Antibody Fv mutations against an NfeD-like C-terminal domain

A histidine, set in a loop between two strands, lay at the centre of the site on this target, an NfeD-like C-terminal domain-containing protein from a Deltaproteobacteria bacterium. All structures and effects on binding described here were computed, not measured.

Target sequence: MAIFESLANSLKVLAVGDRVKVTLRPEIGRFPNPMEGQITQKDDSGSFSLKTEHGIIRVSAGDILSITRLTVA

Starting Fv sequence: VH: QVQLVQSGAEVQKPGASVKVSCKASGYTFTKGQMNWVRQATGQGLEWMGWMFLFDGDTGYAQKFQGRVTLTRNTSISTAYMELTSLRSEDTAVYYCATNPPSYDTSGNILYYWGQGTLVTVSS VL: DIQLTQSPSSLSASVGDSVTITCRASQGIYGFLAWYQQRPGKVPEVLIYAASTLASGVPSRFSGSGSGTDFTLTISSLQPEDVATYYCQKTYGKPLTFGQGTRLEIK

Predicted complex (target, then binder):
């Protein structure tokens, strides 16, 4: 419950331009995990695109175990 | 339908520069990245660099660092590759290639290719 | 930079044969490997990405496998139109290095 509500709240408040750290479900093995990147596109389905050192990665909300907005260092 | 259309063939002398254009259609230009790849006659494929089209951020292969510059004009959905200080060994076909983001094809895959632009460098 | 080495550099086979091309990375790249086909006089086209996922419209006789450092492209029941040079490409980070290519000829 708390993890589910926290993820839903995080996805709702994230915006294009935000840098994030995304931890994917372990069974998603085609990307580095966790990933860091900048959100470049966000749509109504909860999917978003990240600019990463590995290119533009499309992330589905269903693949996410956790996501955290990163602060500028 | 995604399409990348490149500018026409170029002939240049050593020491000159060339700028190749790549006009994209059939997708939202700024949602992906544009890659540039070259191929000398009878040779393999050589990655030159990419640009993230959202913000113009670039990455270059070390071999081309300092000689290649990638730019874009988002209002006309066009990417550009400029190569300076040309040498005869820069004679090649230059391709733009992209992968508009989707779940199963996102990342650095070169899914759609332009038709190629022959650049000939001769004295 | 991570290097990709393809084997063999060239091969000749008959229609109906099964052929295998390998790509070896000098360091692990997870499943971030793509395969491209370039027919004579044509632009390259993606066959396989993410090591094993078949691109849209590609015949099912093409398959890919591997992870980490060792990858294979298999063409079952070779057809005349499969005459091409095949390239693997690292899609993990930059540079997006290509293998040196494998030329396939039909007897």
């Amino acid at each position: 419950m708390a993890i589910f509500e926290s993820l839903a709240n995080s996805l709702k408040v994230l915006a294009v331009g935000d840098r994030v750290k995304v931890t994917l479900r372990p069974e998603i093995g085609r990307f580095p995990n966790p990933m860091e990147g900048q959100i470049t596109q966000k749509d109504d389905s909860g999917s978003f695109s990240l600019k990463t050192e590995h290119g533009i990665i499309r992330v589905s909300a269903g693949d996410i175990l956790s996501i955290t907005r990163l602060t500028v260092a | 339908q995604v399409q990348l259309v490149q500018s026409g063939a170029e002939v240049q002398k050593p020491g000159a520069s060339v700028k190749v254009s790549c006009k994209a259609s059939g997708y939202t230009f700024t949602k992906g990245q544009m890659n540039w790849v070259r191929q000398a006659t009878g040779q393999g494929l050589e990655w030159m660099g990419w640009m993230f089209l959202f913000d113009g951020d670039t990455g270059y292969a070390q071999k081309f660092q300092g000689r290649v510059t990638l730019t874009r004009n988002t209002s006309i959905s066009t990417a550009y590759m400029e190569l300076t200080s040309l040498r005869s060994e820069d004679t090649a076909v230059y391709y733009c290639a992209t992968n508009p983001p989707s779940y199963d094809t996102s990342g650095n895959i070169l899914y759609y290719w332009g038709q190629g632009t022959l650049v000939t460098v001769s004295s | 930079d991570i290097q990709l080495t393809q084997s063999p550099s060239s091969l000749s086979a008959s229609v109906g044969d099964s052929v295998t091309i390998t790509c070896r990375a000098s360091q692990g790249i997870y499943g971030f490997l793509a395969w491209y086909q370039q027919r004579p006089g044509k632009v390259p086209e993606v066959l396989i990405y993410a090591a094993s996922t078949l691109a849209s419209g590609v015949p099912s006789r093409f398959s890919g496998s591997g992870s980490g450092t060792d990858f294979t492209l298999t063409i079952s029941s070779l057809q005349p139109e499969d005459v091409a040079t095949y390239y693997c490409q690292k899609t993990y980070g930059k540079p997006l290095t290509f293998g040196q290519g494998t030329r396939l000829e039909i007897k």

Residues marked heavy or light belong to the antibody, numbered sequentially along each chain. In the starting model, CDR-H3 and CDR-L3 met target His54, CDR-H3 ran along the following strand, and CDR-H2 faced target Lys51. Each design was built on the current lead, initially the starting Fv, and compared with it.

1. Heavy Asp57Asn neutralised a CDR-H2 residue that formed a salt bridge with target Lys51. The design scored below the current lead. No reliable pose emerged, and the likely cost was the lost charge, since an amide can hydrogen-bond to lysine but cannot form an ion pair.

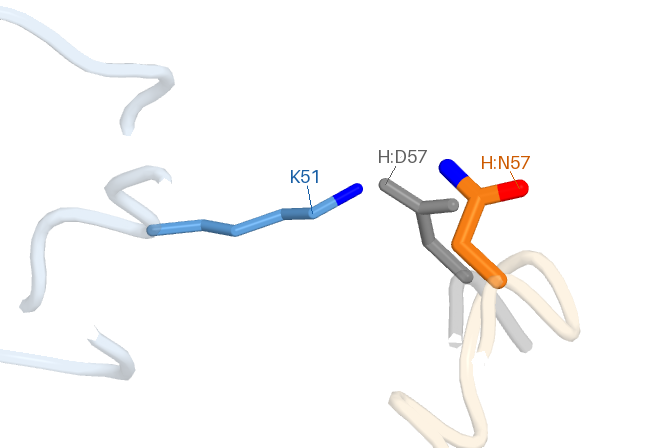
Heavy Asp57Asn beside target Lys51, with the old side chain gray, the new one orange and the target blue. Throughout, dashed lines are the polar contacts of just the one model drawn; the text counts only contacts that most of the models share.

2. Heavy Phe54Ile replaced a CDR-H2 ring resting on target Val16, while heavy Ser102Asn changed a CDR-H3 residue that grazed target Arg58. The pair scored about level with the current lead and was not kept. Ile54 lay against target Thr40, Asn102 hydrogen-bonded to target Gln41, and heavy Trp50 reached target Gly55, apparently without net benefit.

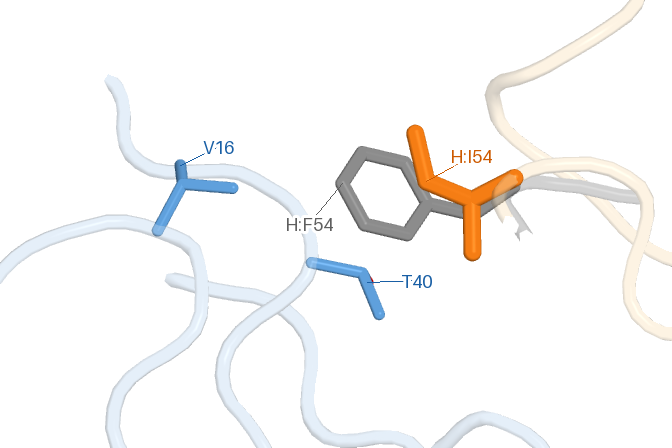
Heavy Phe54Ile with target Val16 and Thr40.

3. Heavy Asp57Pro put proline in place of the aspartate paired with target Lys51. This design fell far below the current lead and could not be placed with confidence. Besides removing the charge, proline may have distorted the CDR-H2 backbone.

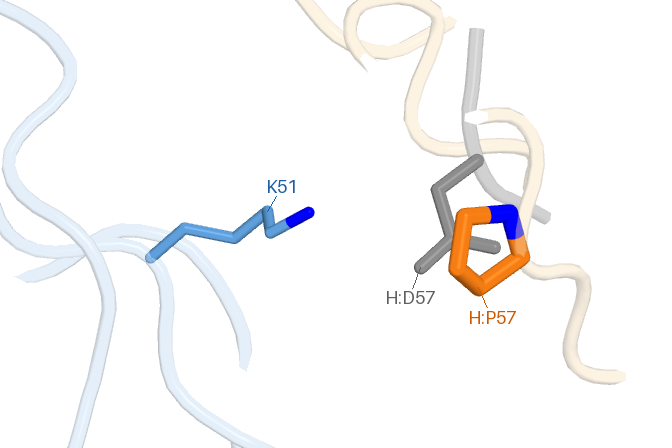
Heavy Asp57Pro near target Lys51.

4. Heavy Phe52Leu and Phe54Leu removed two CDR-H2 rings, the first lying over target Lys51, Gly55 and Ile56, the second on target Val16. Together they scored far below the current lead. The pose was uncertain; the smaller leucines may have covered too little surface, though their separate effects were unresolved.

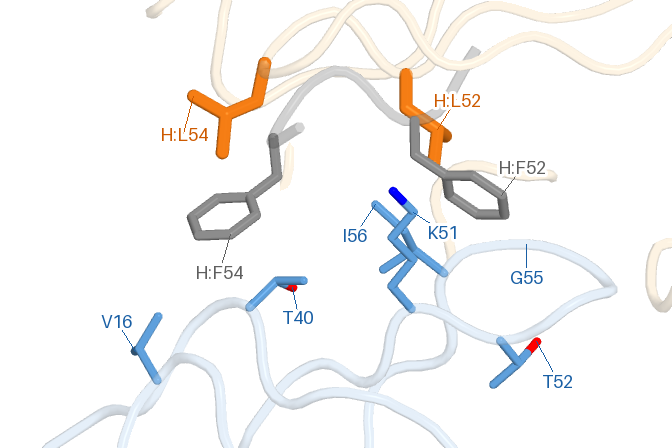
Heavy Phe52Leu and Phe54Leu with target Val16, Thr40, Lys51, Gly55 and Ile56.

5. Heavy Gln33Asn shortened a CDR-H1 side chain hydrogen-bonded to the backbone of target Ile56, and heavy Phe52Trp enlarged the ring over target Lys51, Gly55 and Ile56. The result scored far below the current lead, with no dependable pose. Asparagine may have fallen short of its partner, or tryptophan may have crowded the strand.

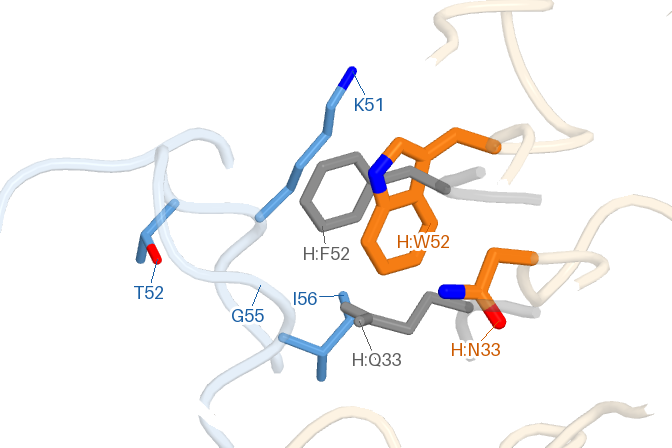
Heavy Phe52Trp and Gln33Asn with target Lys51, Gly55 and Ile56.

6. Heavy Phe54Leu, at the contact with target Val16, was combined with heavy Tyr103Glu, at a CDR-H3 position that only brushed target Arg58. The design scored above the current lead and replaced it. Leu54 settled on target Thr40, the backbone of Glu103 hydrogen-bonded to target Arg30, and heavy Asn108 gained packing and a main-chain hydrogen bond with target His54. An acid plausibly suited the nearby arginines, but neither mutation was tested alone.

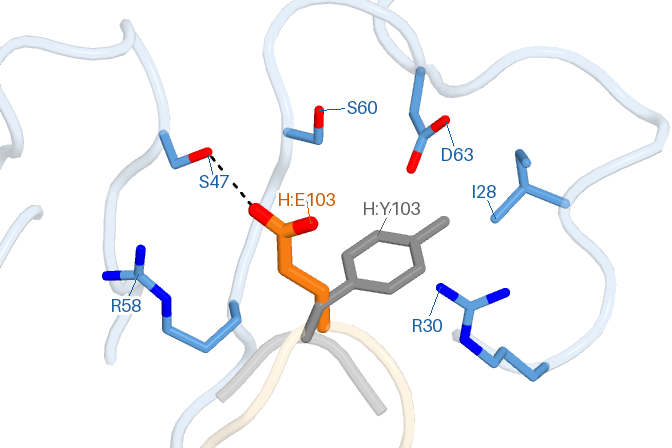
Heavy Tyr103Glu with target Arg30, Ser47 and Arg58.

7. Heavy Ser102Ala removed a hydroxyl from a residue in marginal contact with target Arg58, and heavy Gly107Arg altered one joined, backbone to backbone, to target Ile56. Their combination scored far below the current lead. No convincing pose remained, possibly because arginine could not fit where the two main chains met.

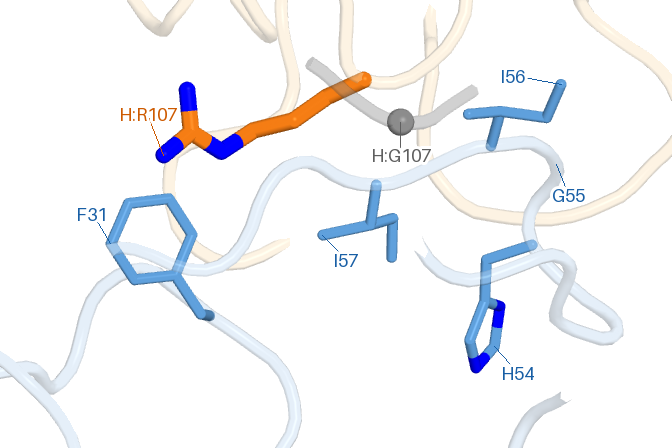
Heavy Gly107Arg with target Phe31, His54, Gly55, Ile56 and Ile57.

8. Heavy Phe52Leu alone replaced the ring covering target Lys51, Gly55 and Ile56. It scored far below the current lead and left the pose undetermined. This mutation could therefore account for the result of design 4. A flat ring probably fits over the glycine better than a branched side chain does.

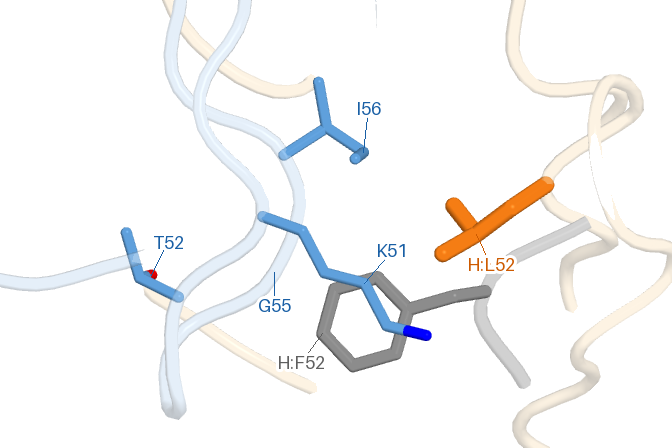
Heavy Phe52Leu with target Lys51, Gly55 and Ile56.

9. Light Thr91Val exchanged a hydroxyl for a methyl group at a CDR-L3 position that skimmed target His54. Scoring above the current lead, it was carried forward. Val91 made no persistent target contact. Heavy Asp57 gained packing on target Lys51, while heavy Ser106 lost packing on target Arg58 and heavy Asn108 lost one hydrogen bond to target His54. These shifts did not clearly explain the gain.

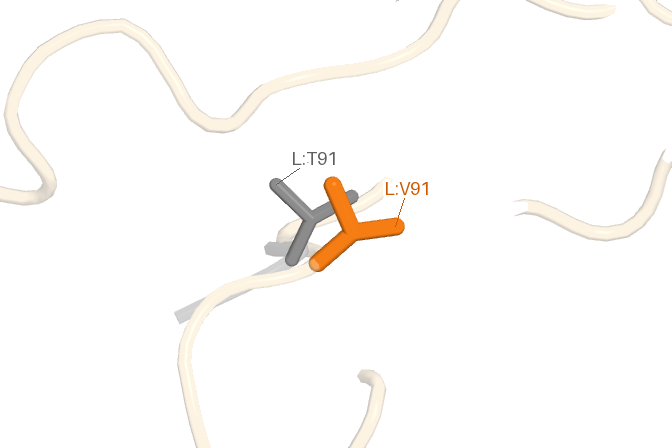
Light Thr91Val, with no target residue close enough to be drawn.

10. Heavy Gln33Ser shortened the side chain bonded to the backbone of target Ile56, and heavy Phe52Leu replaced the ring beside it. The design came in far below the current lead, without a trustworthy pose. Leu52 had already done as much alone, so little could be learned about serine.

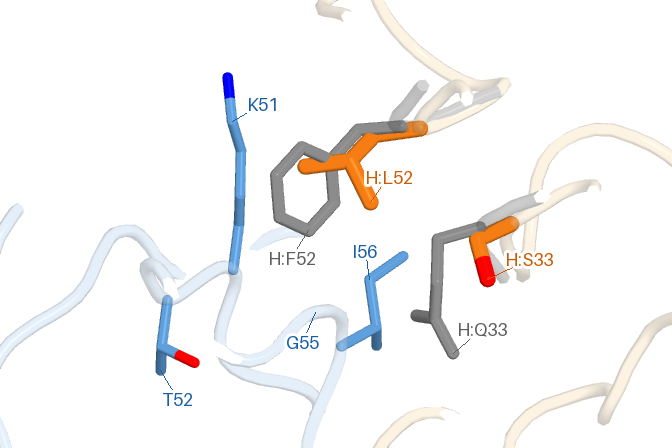
Heavy Phe52Leu and Gln33Ser with target Lys51, Gly55 and Ile56.

11. Light Ala50Pro in CDR-L2 and light Leu96Pro in CDR-L3 changed two residues that lacked stable target contacts. The pair scored above the current lead and succeeded it. Pro50 lay against target Arg30, which light Phe32 released, while Pro96 made no lasting contact. Heavy Trp50 gained packing on target His54 and Gly55, and heavy Ser106 moved from target Phe31 to Arg58, though heavy Asn108 lost packing on target His54. The new contact or stiffer loops may have helped, but the prolines were not separated.

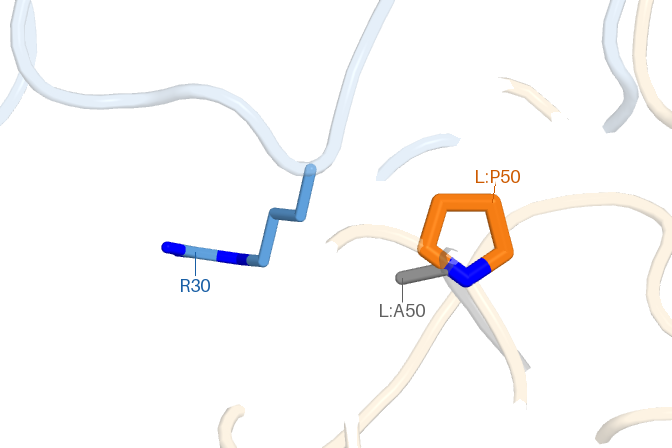
Light Ala50Pro beside target Arg30.

12. Heavy Asp57Glu lengthened the acid that both leaned on and formed a salt bridge with target Lys51. It scored on a par with the current lead, which was retained. Glu57 kept the salt bridge without the packing, suggesting that charge mattered more than length.

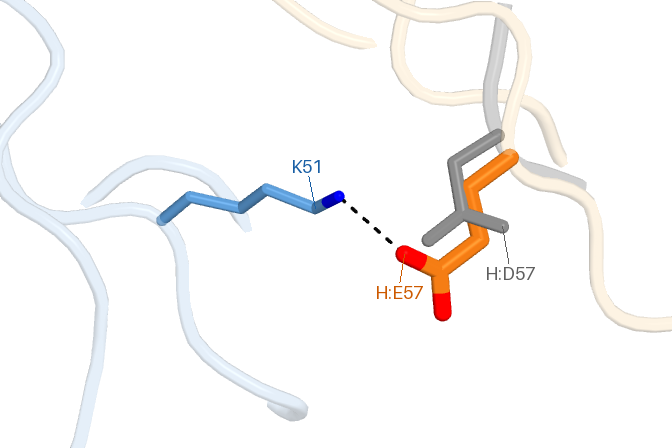
Heavy Asp57Glu with target Lys51.

13. Heavy Asp57Asn neutralised the same partner of target Lys51, and light Phe32Leu replaced a CDR-L1 ring lying on target Phe31 and Pro32. This design scored below the current lead. Asn57 still touched and hydrogen-bonded to the lysine, Leu32 contacted target Arg30, Phe31 and Pro32, and heavy Glu103 gained a hydrogen bond to target Ser47. The missing salt bridge was the likelier cause, given design 1, although leucine may have contributed.

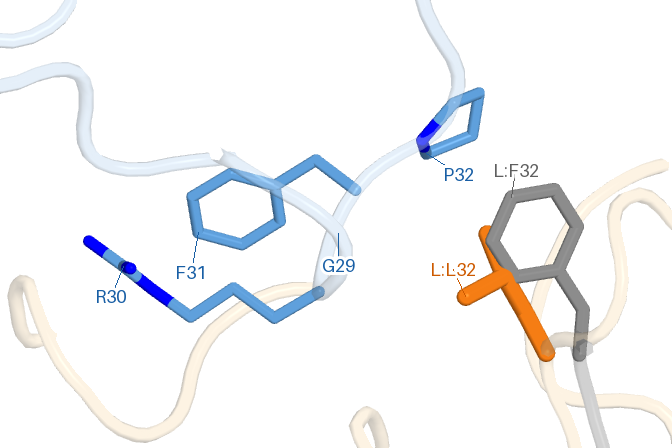
Light Phe32Leu with target Gly29, Arg30, Phe31 and Pro32.

14. Heavy Phe52Trp enlarged the ring over target Lys51, Gly55 and Ile56. Heavy Ser106Gly stripped the side chain from a CDR-H3 residue that touched target Ile57 and Arg58 and hydrogen-bonded to the latter's backbone. The two scored far below the current lead and yielded no reliable pose. Both designs containing Trp52 had now fared this way, consistent with crowding, though glycine may also have loosened CDR-H3.

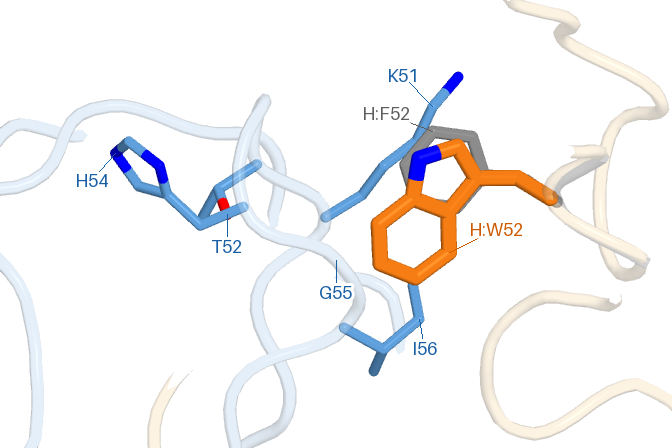
Heavy Phe52Trp, laid onto the earlier design's pose, with target Lys51, His54, Gly55 and Ile56.

15. Heavy Pro101Ser replaced a CDR-H3 proline resting on target Ile56, and light Gly93Arg changed a CDR-L3 residue whose backbone hydrogen-bonded to target His54. The design scored far below the current lead. Arg93 kept that bond and added a salt bridge to target Glu53, and other contacts formed at target Arg30 and His54. However, Ser101 had no stable contact, and heavy Trp50, Asp57 and Ser106 lost packing on target Glu53, Lys51 and Ile57, respectively. Lost packing and loop rigidity may have outweighed the new ion pair.

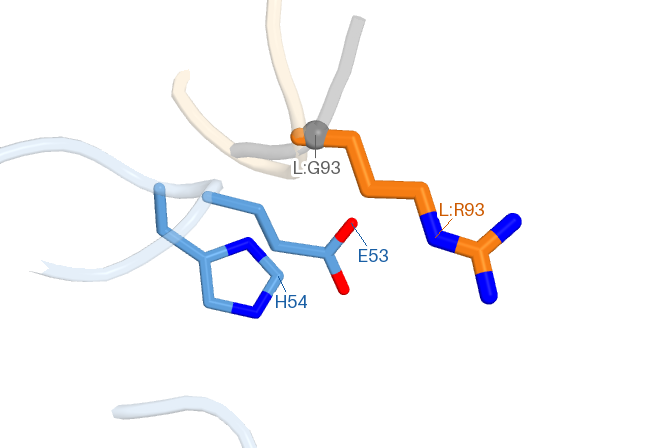
Light Gly93Arg with target Glu53 and His54.

16. Heavy Phe52Ala removed the ring over target Lys51, Gly55 and Ile56, while heavy Gly107Thr added a branched side chain at the main-chain pairing with target Ile56. This combination scored far below the current lead, and its pose was unresolved. Either a cavity at heavy position 52 or a clash at heavy position 107 could have been responsible.

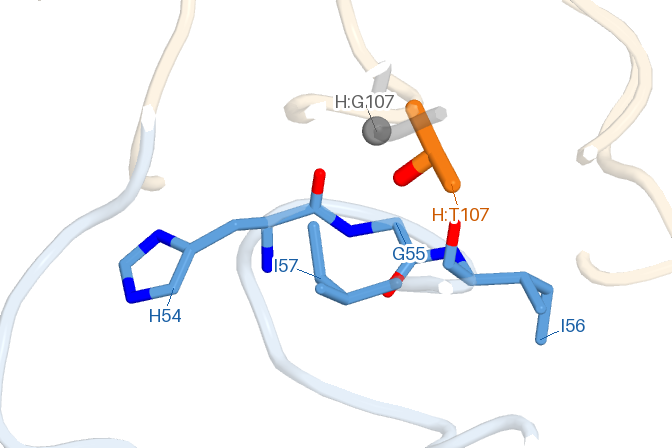
Heavy Gly107Thr, laid onto the earlier design's pose, with target His54, Gly55, Ile56 and Ile57.

Design 11 was the best overall and scored far above the starting Fv, with a confidently predicted interface. It carried heavy Phe54Leu and Tyr103Glu, and light Ala50Pro, Thr91Val and Leu96Pro.

Final Fv sequence: VH: QVQLVQSGAEVQKPGASVKVSCKASGYTFTKGQMNWVRQATGQGLEWMGWMFLLDGDTGYAQKFQGRVTLTRNTSISTAYMELTSLRSEDTAVYYCATNPPSEDTSGNILYYWGQGTLVTVSS VL: DIQLTQSPSSLSASVGDSVTITCRASQGIYGFLAWYQQRPGKVPEVLIYPASTLASGVPSRFSGSGSGTDFTLTISSLQPEDVATYYCQKVYGKPPTFGQGTRLEIK

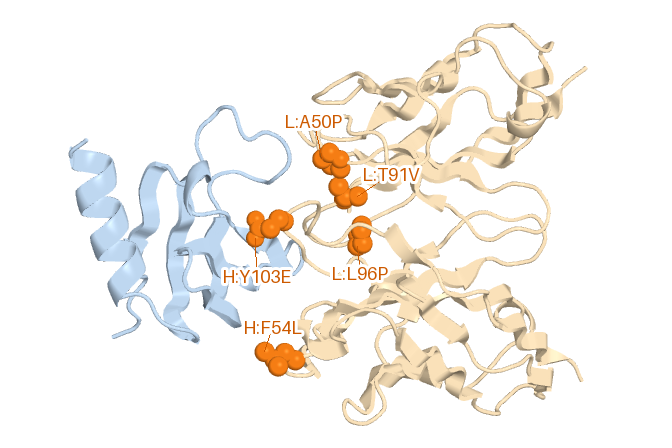
The final complex, with the target pale blue, the binder pale orange and side chains differing from the start as orange spheres.

The predictions favored a binder that gripped target Lys51 through Arg58 by shape, charge and main-chain hydrogen bonds. Heavy position 52 called for phenylalanine over target Gly55 and Ile56. Target Lys51 paired with heavy Asp55 and an acid at heavy position 57, where aspartate and glutamate served about equally. Heavy Gln33, Ser106, Gly107 and Asn108 bonded to the target backbone, and heavy Pro101 covered target Ile56. Heavy Glu103 formed a salt bridge with target Arg58, despite lying near the like-charged target Asp43. Heavy Trp50 and light Tyr92 and Gly93 surrounded target His54, while light Phe32, Pro50 and Tyr92 covered target Arg30 to Pro32.

The predictions argued most clearly against leucine at heavy position 52 and loss of charge at heavy position 57. On weaker evidence from paired mutations, they also disfavored tryptophan or alanine at heavy position 52, larger residues in place of heavy Gly107, and combining heavy Pro101Ser with light Gly93Arg.